# Nanobody swaps against an Alternaria Ecp2 domain

How can one binder suit a surface that is both oily and charged? At this site on an Ecp2 effector domain-containing protein from Alternaria, methionine, leucine and aromatic side chains lie among acids, amides and arginines. Nonpolar groups favor burial, while polar groups need partners to replace the water they lose.

Target sequence: MALYTIFFAFTLLSPLTNALPNSLPVLNTITTETWQNLRLDMHMMSIGTGIPGNPPWPEDSKSDSTIDFDVMVPAATELAKWNCQGAMANGTIMERLIDCVRYEEDGEGGLMFGMQKYDGLGERRAELSFSLWLYRNRQDGDLFVSTYSGHTAITANDAKEPTSYLTCLQGKPHDGLRCKIKSYLSVNKELVIEGSAA

Starting nanobody: EVQLLESGGGLVQPGGSLRLSCAASGRTIDDFILAWFRQAPGKERELVSEIYPSGNKIYADSVKGRFTISRDNSKNTLYLQMNSLKPEDTAVYYCNANEMTLGSRTHYWGQGTLVTVSS

Backbone model:
């Protein structure tokens, strides 16, 4: 009953307490999209002070962990390329959703990503074992937006493990791990996420 | 808790312009997806436009080129600039803020502001 506009009485009788989900009436069937990751680079800093017995990390070596990846998403008649970047306090992973940015400035739609610890291979450091989540909003029909979501587990450094997309290497002291896909300690397959209507 | 209050609606002639505002209170909405929906009498509520924290935007086809969505995080406020208004744009316009996390979505709605386009 908090409508203050000069409007017909029927508007005052409209239910104001219910949220209006906008994604359900667009499609009568489940629709899926294939999202292909083209490049994924990570720099995973550690919370810890380093190897036991070594001195603590210097302050000027502490920095945020980062993830930076590209993904191809279906558009009307072509694929659209998106860049997704995130930073996390060192030794953690983000569980909040972060916007991605279209490479083509005049493109439409929204894409977000998040990371969630993956325990399917037992207890592991989250930065070496996580699910990568994608959420894509797009207009499906005249005036409706549908949310598509999907995820896949990503692990590292075991070419016999189907989820091991990352090769992670430690470089100089206090530099953490630097990871990329399609390298010699990872599975030799494309990183693909299937998105389906939420 | 987030509370949303729309303003700026009114009566305007075809071809005219209006600017809607949606002031948020309770919490900052910098990380929310913000949107305008509208509902004409006897019709379902429909998306007009949506803006992401990054600045990415979605527009319904029927308003592209005529409406511009924007946000001002320093004022915790969402805007909709409506130009070249048509009688078909007559509706109650609702502000929406969407807080998304992994596995959940929370929507906050305003009470609406009436826009009437009539000669």

Every structure here is modelled, and every verdict on binding is a prediction drawn from the modelled interface, not a measurement. Numbering runs sequentially along each chain, without an antibody numbering scheme. Each mutant is made from and compared with the incumbent, the best design so far.

## S54D

Is predicted binding diminished in the S54D mutant? Yes, it is. The binder's Ser54, in CDR2, rests against the target's Asp99 and hydrogen-bonds to it through both backbone and side chain. With aspartate there, no reliable pose emerges. Repulsion between neighboring carboxylates is the likely cause, and the starting design stays.

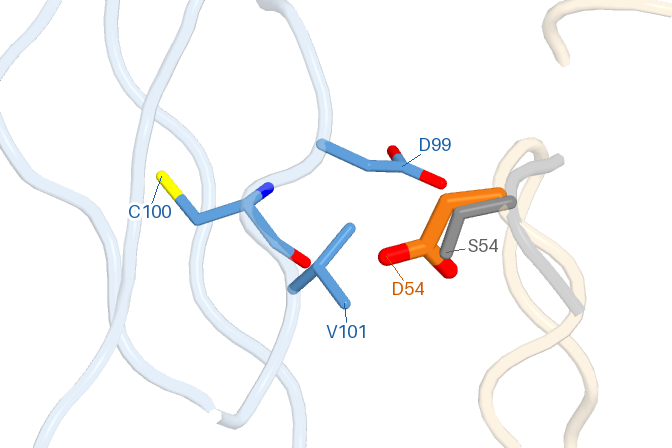
S54D is overlaid on the earlier pose near target Asp99 and Cys100, with the old side chain gray, the new one orange and target residues blue. Here and below, any dashes link polar atoms that lie close in one sampled model; the text follows the consensus of the predictions, so the two can differ.

## I33T/S54D/L102F

Does I33T/S54D/L102F compromise predicted recognition of the target? Yes, recognition suffers. The binder's Ile33, in CDR1, touches target Met112, while its Leu102, in CDR3, lies against target Leu97, Gln116, Trp133 and Tyr135. Threonine offers less nonpolar surface and phenylalanine needs more room, but the mutant has no dependable pose to inspect. Because S54D is harmful alone, the other swaps cannot be judged. None is kept.

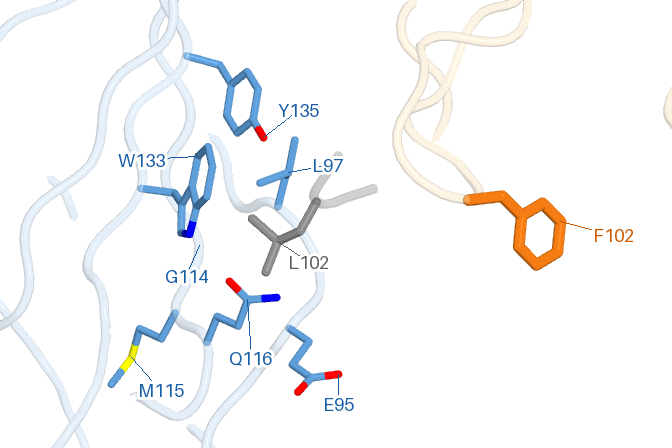
L102F is overlaid on the earlier pose among target Leu97, Gln116, Trp133 and Tyr135.

## T101Q/L102Y

What does T101Q/L102Y do to predicted binding? It impairs binding, and the pair is dropped. The binder's Thr101 only grazes target Leu97 and Tyr135, whereas its Leu102 sits against that largely hydrophobic patch. The mutant's placement is uncertain. A rigid ring may fit less well than leucine, although the longer glutamine could also be responsible.

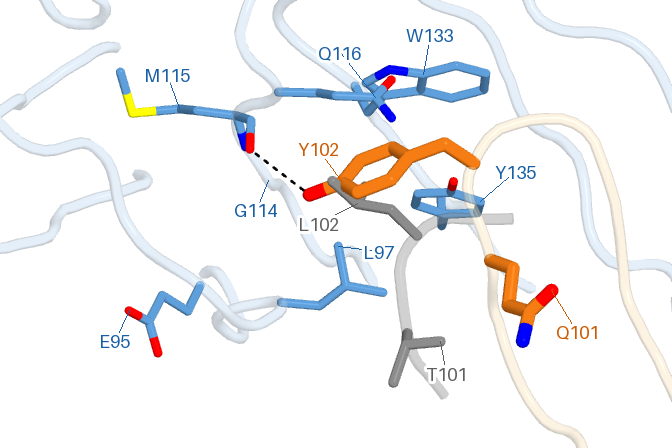
T101Q/L102Y is shown beside target Leu97, Trp133 and Tyr135.

## Y52Q/S54A

Is binding expected to diminish with Y52Q/S54A? Yes, and the incumbent stands. The binder's Tyr52, in CDR2, covers target Asp99, Gly110, Met112 and Asn137 and hydrogen-bonds to the last. Glutamine gives up that broad ring, and alanine removes the binder's Ser54 hydroxyl beside target Asp99. Either loss could explain why the model settles on no convincing pose.

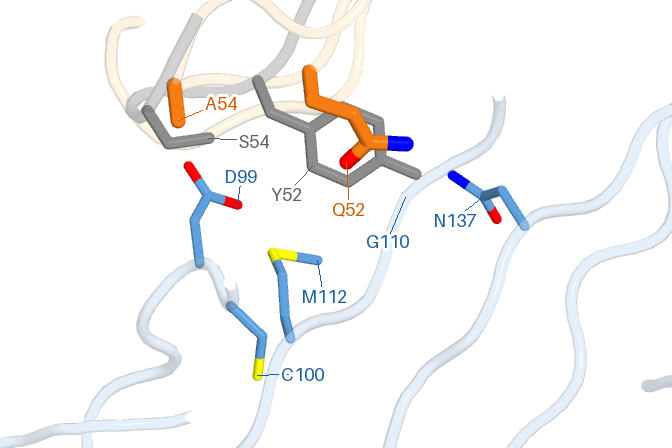
Y52Q/S54A is shown near target Asp99, Gly110, Met112 and Asn137.

## M100R

Does M100R compromise modelled recognition? Yes, it does. The binder's Met100, in CDR3, nestles against target Leu97 and Tyr135, and the arginine mutant cannot be placed with confidence. Both side chains are long and flexible, so the problem is probably a charge pressed against nonpolar surface. Methionine stays.

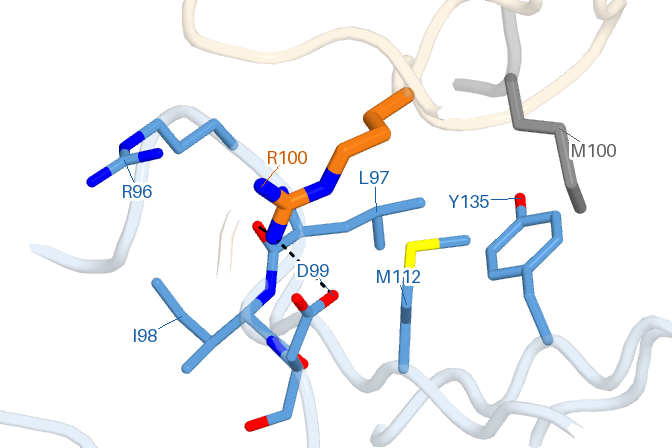
M100R is shown among target Arg96, Leu97, Met112 and Tyr135.

## Y52W/N98L/R105Q

How does Y52W/N98L/R105Q affect predicted binding? It greatly enhances binding, and this mutant becomes the incumbent. The binder's Trp52 gives up tyrosine's contact with target Asp99 and its hydrogen bond to Asn137, but spreads across target Gly110, Leu111, Met112, Arg136 and Asn137. In CDR3, Leu98 brushes target Ser146, where asparagine had no lasting contact. The binder's Gln105 keeps a hydrogen bond to target Thr147 without arginine's charge.

The pose also shifts. The binder's Pro53 reaches target Met112, its Met100 reaches Thr147, and its Tyr59 backbone bonds to Glu108. Its framework residues Glu46 and Leu47 leave target Leu143 and Val145. The larger ring plausibly helps, but the three swaps share the credit.

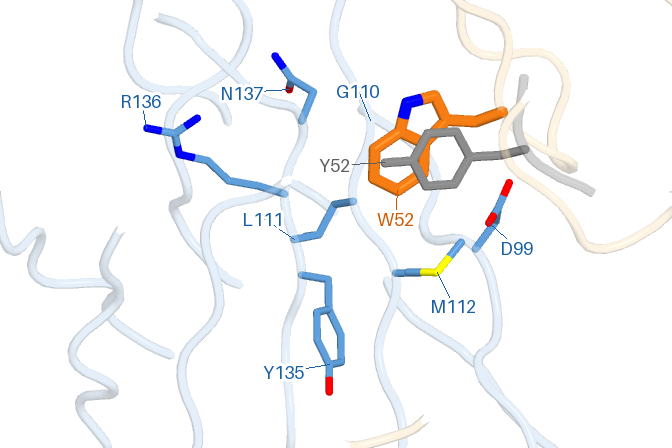
Y52W is shown against target Gly110, Leu111, Met112, Arg136 and Asn137.

## W52Y/S54R

Is predicted binding diminished by W52Y/S54R? Yes, so the incumbent keeps tryptophan and serine. The binder's Tyr52 recovers its old contacts but loses target Leu111 and Arg136. Its Arg54 lies along target Ile98 and Asp99 and retains the backbone hydrogen bond, yet loses serine's side-chain bond and forms no salt bridge. The binder's Ile58 and Met100 also shed contacts. Opposite charges alone do not guarantee a pairing.

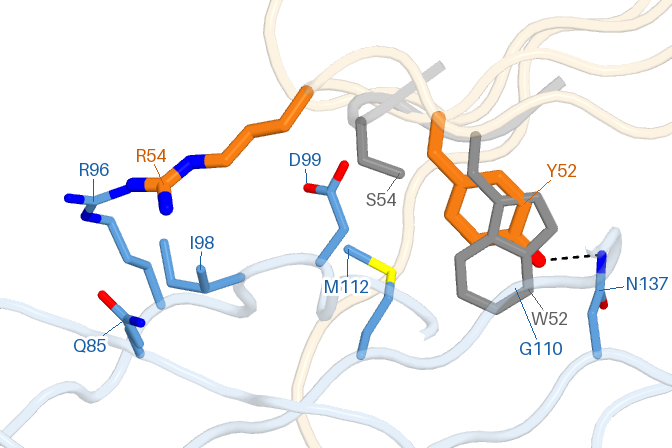
W52Y/S54R is shown near target Ile98, Asp99, Met112 and Asn137.

## I58L

Does I58L compromise predicted recognition? Yes, and it is set aside. The binder's Ile58, in CDR2, packs against target Gly109 and Asn137, whereas leucine leans on target Glu108. The backbone bond from binder Tyr59 to that glutamate disappears, though binder Leu102 gains target Glu95. In this background, moving the side chain's branch point seems to disturb the fit against the target's loops.

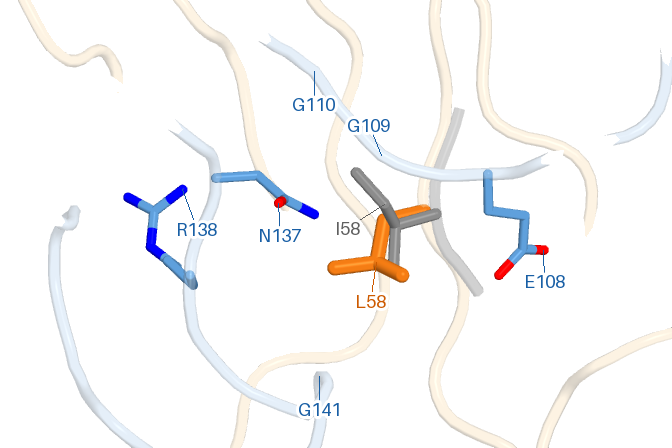
I58L is shown beside target Glu108, Gly109 and Asn137.

## H107N

What does H107N do to modelled binding? It enhances binding and joins the incumbent. The binder's His107, in CDR3, scarcely reaches target Phe144. Asparagine instead settles against target Val145 and hydrogen-bonds to its backbone. The small amide appears to suit this exposed stretch of main chain, enough to outweigh the lost contact between binder Ile33 and target Met112.

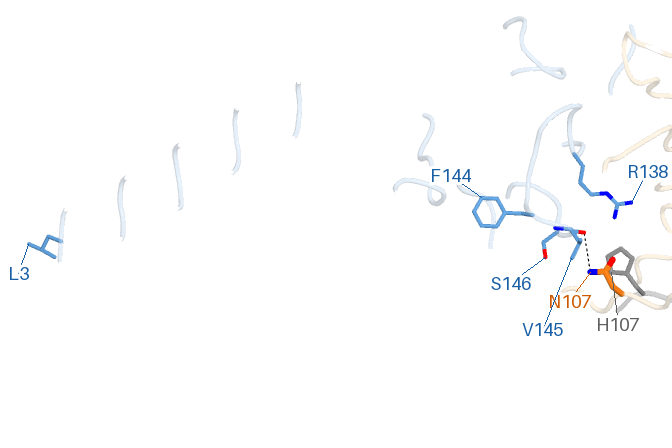
H107N is shown near target Phe144, Val145 and Ser146.

## Q105N/N107L

Is predicted binding diminished in the Q105N/N107L mutant? Yes, sharply, and neither swap is kept. The binder's Gln105 touches target Ser146 and bonds to both the backbone and side chain of Thr147. Asparagine, one carbon shorter, holds no stable contact. The binder's Leu107 still touches target Val145 but has no side-chain group to bond with its backbone. Binder Tyr59 also loses its bond to target Glu108, while binder Ile33 regains Met112. The lost hydrogen bonds probably dominate.

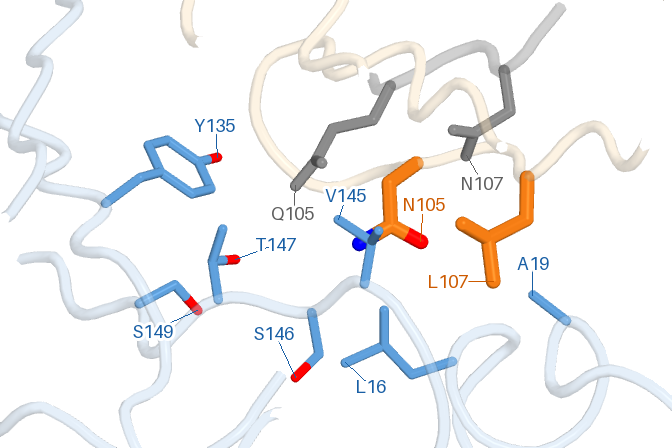
Q105N/N107L is shown beside target Val145, Ser146 and Thr147.

## I58L/T101I

Does I58L/T101I compromise predicted recognition? No, recognition improves, and both swaps enter the incumbent. This time the binder's Leu58 packs against target Ala76 and Asn137, replacing isoleucine's Gly109 and Asn137, and binder Glu50 also reaches Asn137. The binder's Ile101 only skims target Leu97 and Tyr135 and loses threonine's backbone bond to Tyr135, so its contacts do not explain the gain.

I58L was unfavorable earlier, but it now accompanies both T101I and H107N. Either its effect depends on that context or T101I outweighs its cost.

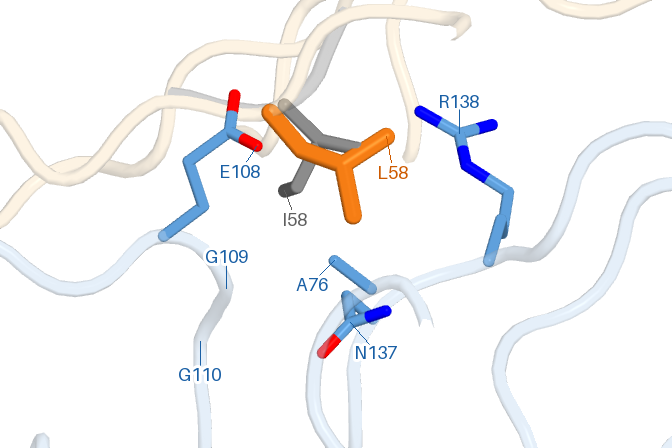
I58L is shown near target Ala76, Gly109 and Asn137.

## N96E/L98Q/Q105T

How does N96E/L98Q/Q105T affect predicted binding? It severely impairs binding, and the incumbent stands. In CDR3, Glu96 turns asparagine's hydrogen bond with target Arg138 into a salt bridge. However, the binder's Gln98 abandons leucine's packing on that arginine to bond with target Thr147. Its short Thr105 loses both of glutamine's bonds to Thr147 and merely brushes target Tyr135 and Ser146. The new polar pairings, and an added contact from binder Leu102 to target Met115, apparently cannot repay these losses.

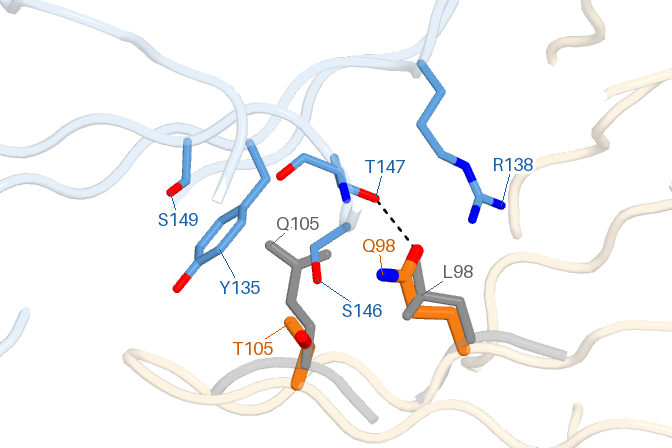
L98Q/Q105T is shown near target Arg138, Ser146 and Thr147.

## P53V

Is binding expected to diminish with P53V? Yes, so proline stays. The binder's Pro53 lightly touches target Asp99 and Met112, and valine grazes only Asp99. Farther away, binder Leu98 loses target Arg138 while binder Asn107 gains packing on Val145. Such faint local contacts explain little. Proline may instead hold CDR2 in a useful shape.

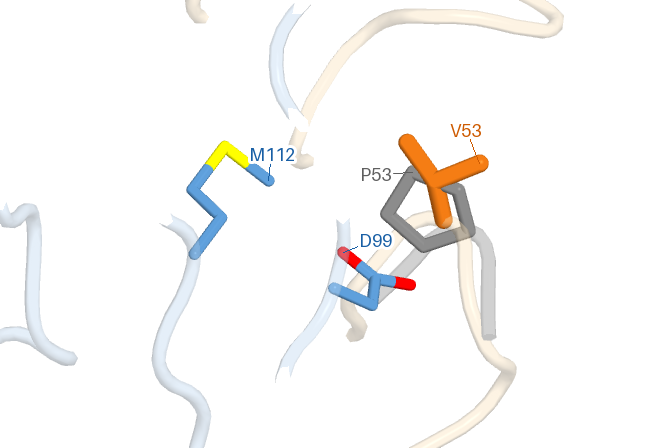
P53V is shown beside target Asp99 and Met112.

## N56R/N96D

Does N56R/N96D compromise modelled recognition? Yes, badly, and the pair is discarded. In CDR2, Arg56 keeps asparagine's bond to the backbone of target Gly109 and adds one to Gly107, but the neighboring Lys57 loses its main-chain bond to Gly109. The binder's Asp96 loses asparagine's bond to target Arg138 despite its complementary charge.

Binder Leu47 and Glu50 also lose packing on target Arg138 and Asn137, respectively. Gains from binder Ser54 to target Asp99 and binder Leu102 to Tyr135 do not appear to compensate for this loosening around two target loops.

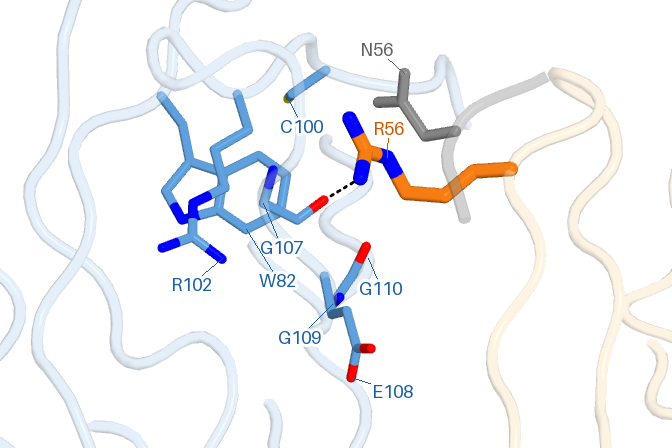
N56R is shown near target Gly107, Glu108 and Gly109.

## I33F/L58I/Y59K

What does I33F/L58I/Y59K do to predicted binding? It strongly impairs binding and is not carried forward. In the incumbent, Ile33 touches target Met112, Leu58 meets target Ala76 and Asn137, and the Tyr59 backbone bonds to target Glu108. The mutant has no trustworthy pose. Earlier incumbents accommodate isoleucine at binder position 58, so crowding by phenylalanine or loss of the tyrosine ring is more suspect, though no swap is isolated.

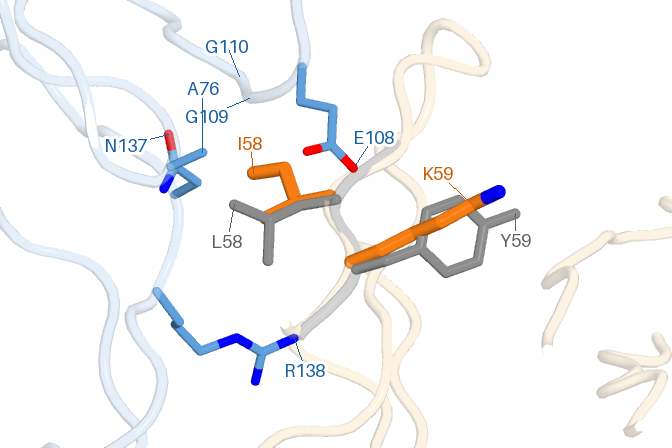
L58I/Y59K is overlaid on the earlier pose near target Ala76, Glu108 and Asn137.

## L34Y/Q105M

Is predicted binding diminished by L34Y/Q105M? Yes, greatly, and the incumbent remains. In CDR1, Tyr34 loses leucine's faint contact with target Arg138. The binder's Met105 packs against target Tyr135, Thr147 and Ala198 but cannot reproduce glutamine's hydrogen bonds to Thr147. Binder Glu50 and Leu98 also lose packing on target Asn137 and Arg138. Length without polarity may be insufficient at binder position 105, although the bulky tyrosine could contribute too.

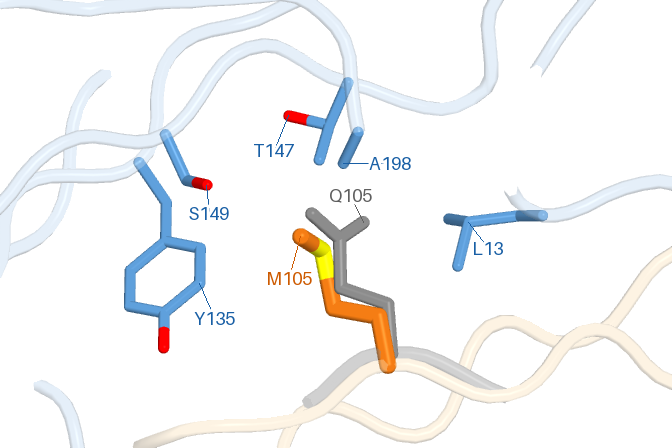
Q105M is shown near target Tyr135, Thr147 and Ala198, with the old binder overlaid on the new pose.

## L58I/Q105R/N107H

Does L58I/Q105R/N107H compromise predicted recognition? Yes, severely, and the swaps are dropped. They remove the binder's Leu58, which meets target Ala76 and Asn137, its Gln105, which bonds to target Thr147, and its Asn107, which by now only brushes target Arg138 and Val145. No credible pose results. All three replacements are residues from the starting design, which does have a pose, suggesting that their fit depends on the rest of the binder.

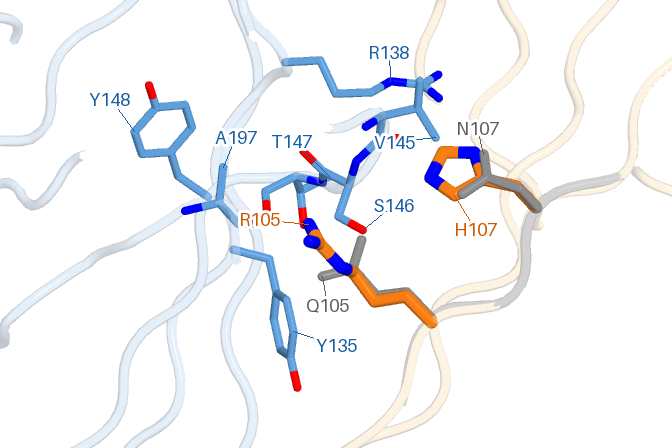
Q105R/N107H is overlaid on the earlier pose near target Arg138, Val145 and Thr147.

## What the target asks of a binder

The best design carries Y52W/I58L/N98L/T101I/R105Q/H107N. It has a confidently modelled interface and is predicted to bind far better than the start.

Final nanobody: EVQLLESGGGLVQPGGSLRLSCAASGRTIDDFILAWFRQAPGKERELVSEIWPSGNKLYADSVKGRFTISRDNSKNTLYLQMNSLKPEDTAVYYCNALEMILGSQTNYWGQGTLVTVSS

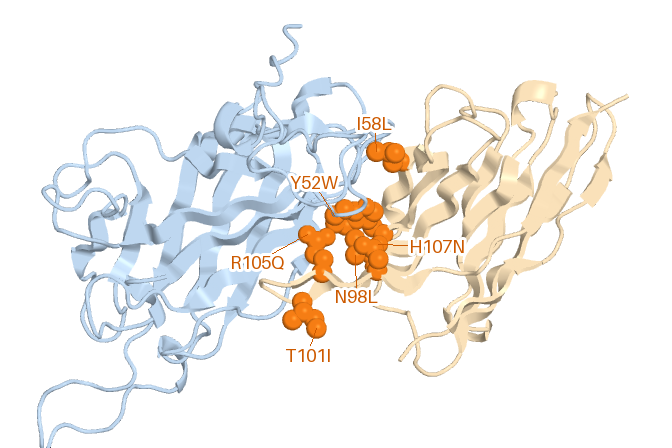
The final complex shows the target in pale blue and the binder in pale orange, with side chains that differ from the start as orange spheres.

The predictions favor nonpolar side chains over the target's strands. The binder's broad Trp52 spans target Gly110 to Met112 and reaches Arg136 and Asn137. Its flexible Met100 covers target Leu97, Met112 and Tyr135, and its Leu102 lies against target Gly114, Gln116 and Trp133.

Around these, they favor neutral polar groups of suitable reach: binder Ser54 beside target Asp99, Asn56 at the Gly109 backbone, Gln105 at Thr147 and Asn107 near Val145. Target Arg138 takes a mixed setting, with a salt bridge from binder Glu50, a hydrogen bond from Asn96, and packing from Phe37, Leu47 and Leu98. Target Glu108 pairs with binder Lys64 and the Tyr59 backbone.

The clearest things to avoid in the binder are an acid at position 54, arginine at 100 and valine in place of Pro53. Replacing Gln105 or Asn96, or putting a ring at 102, also accompanies weaker predicted binding, though always alongside other swaps. Leucine at 58 is favored only in the context of Ile101 and Asn107.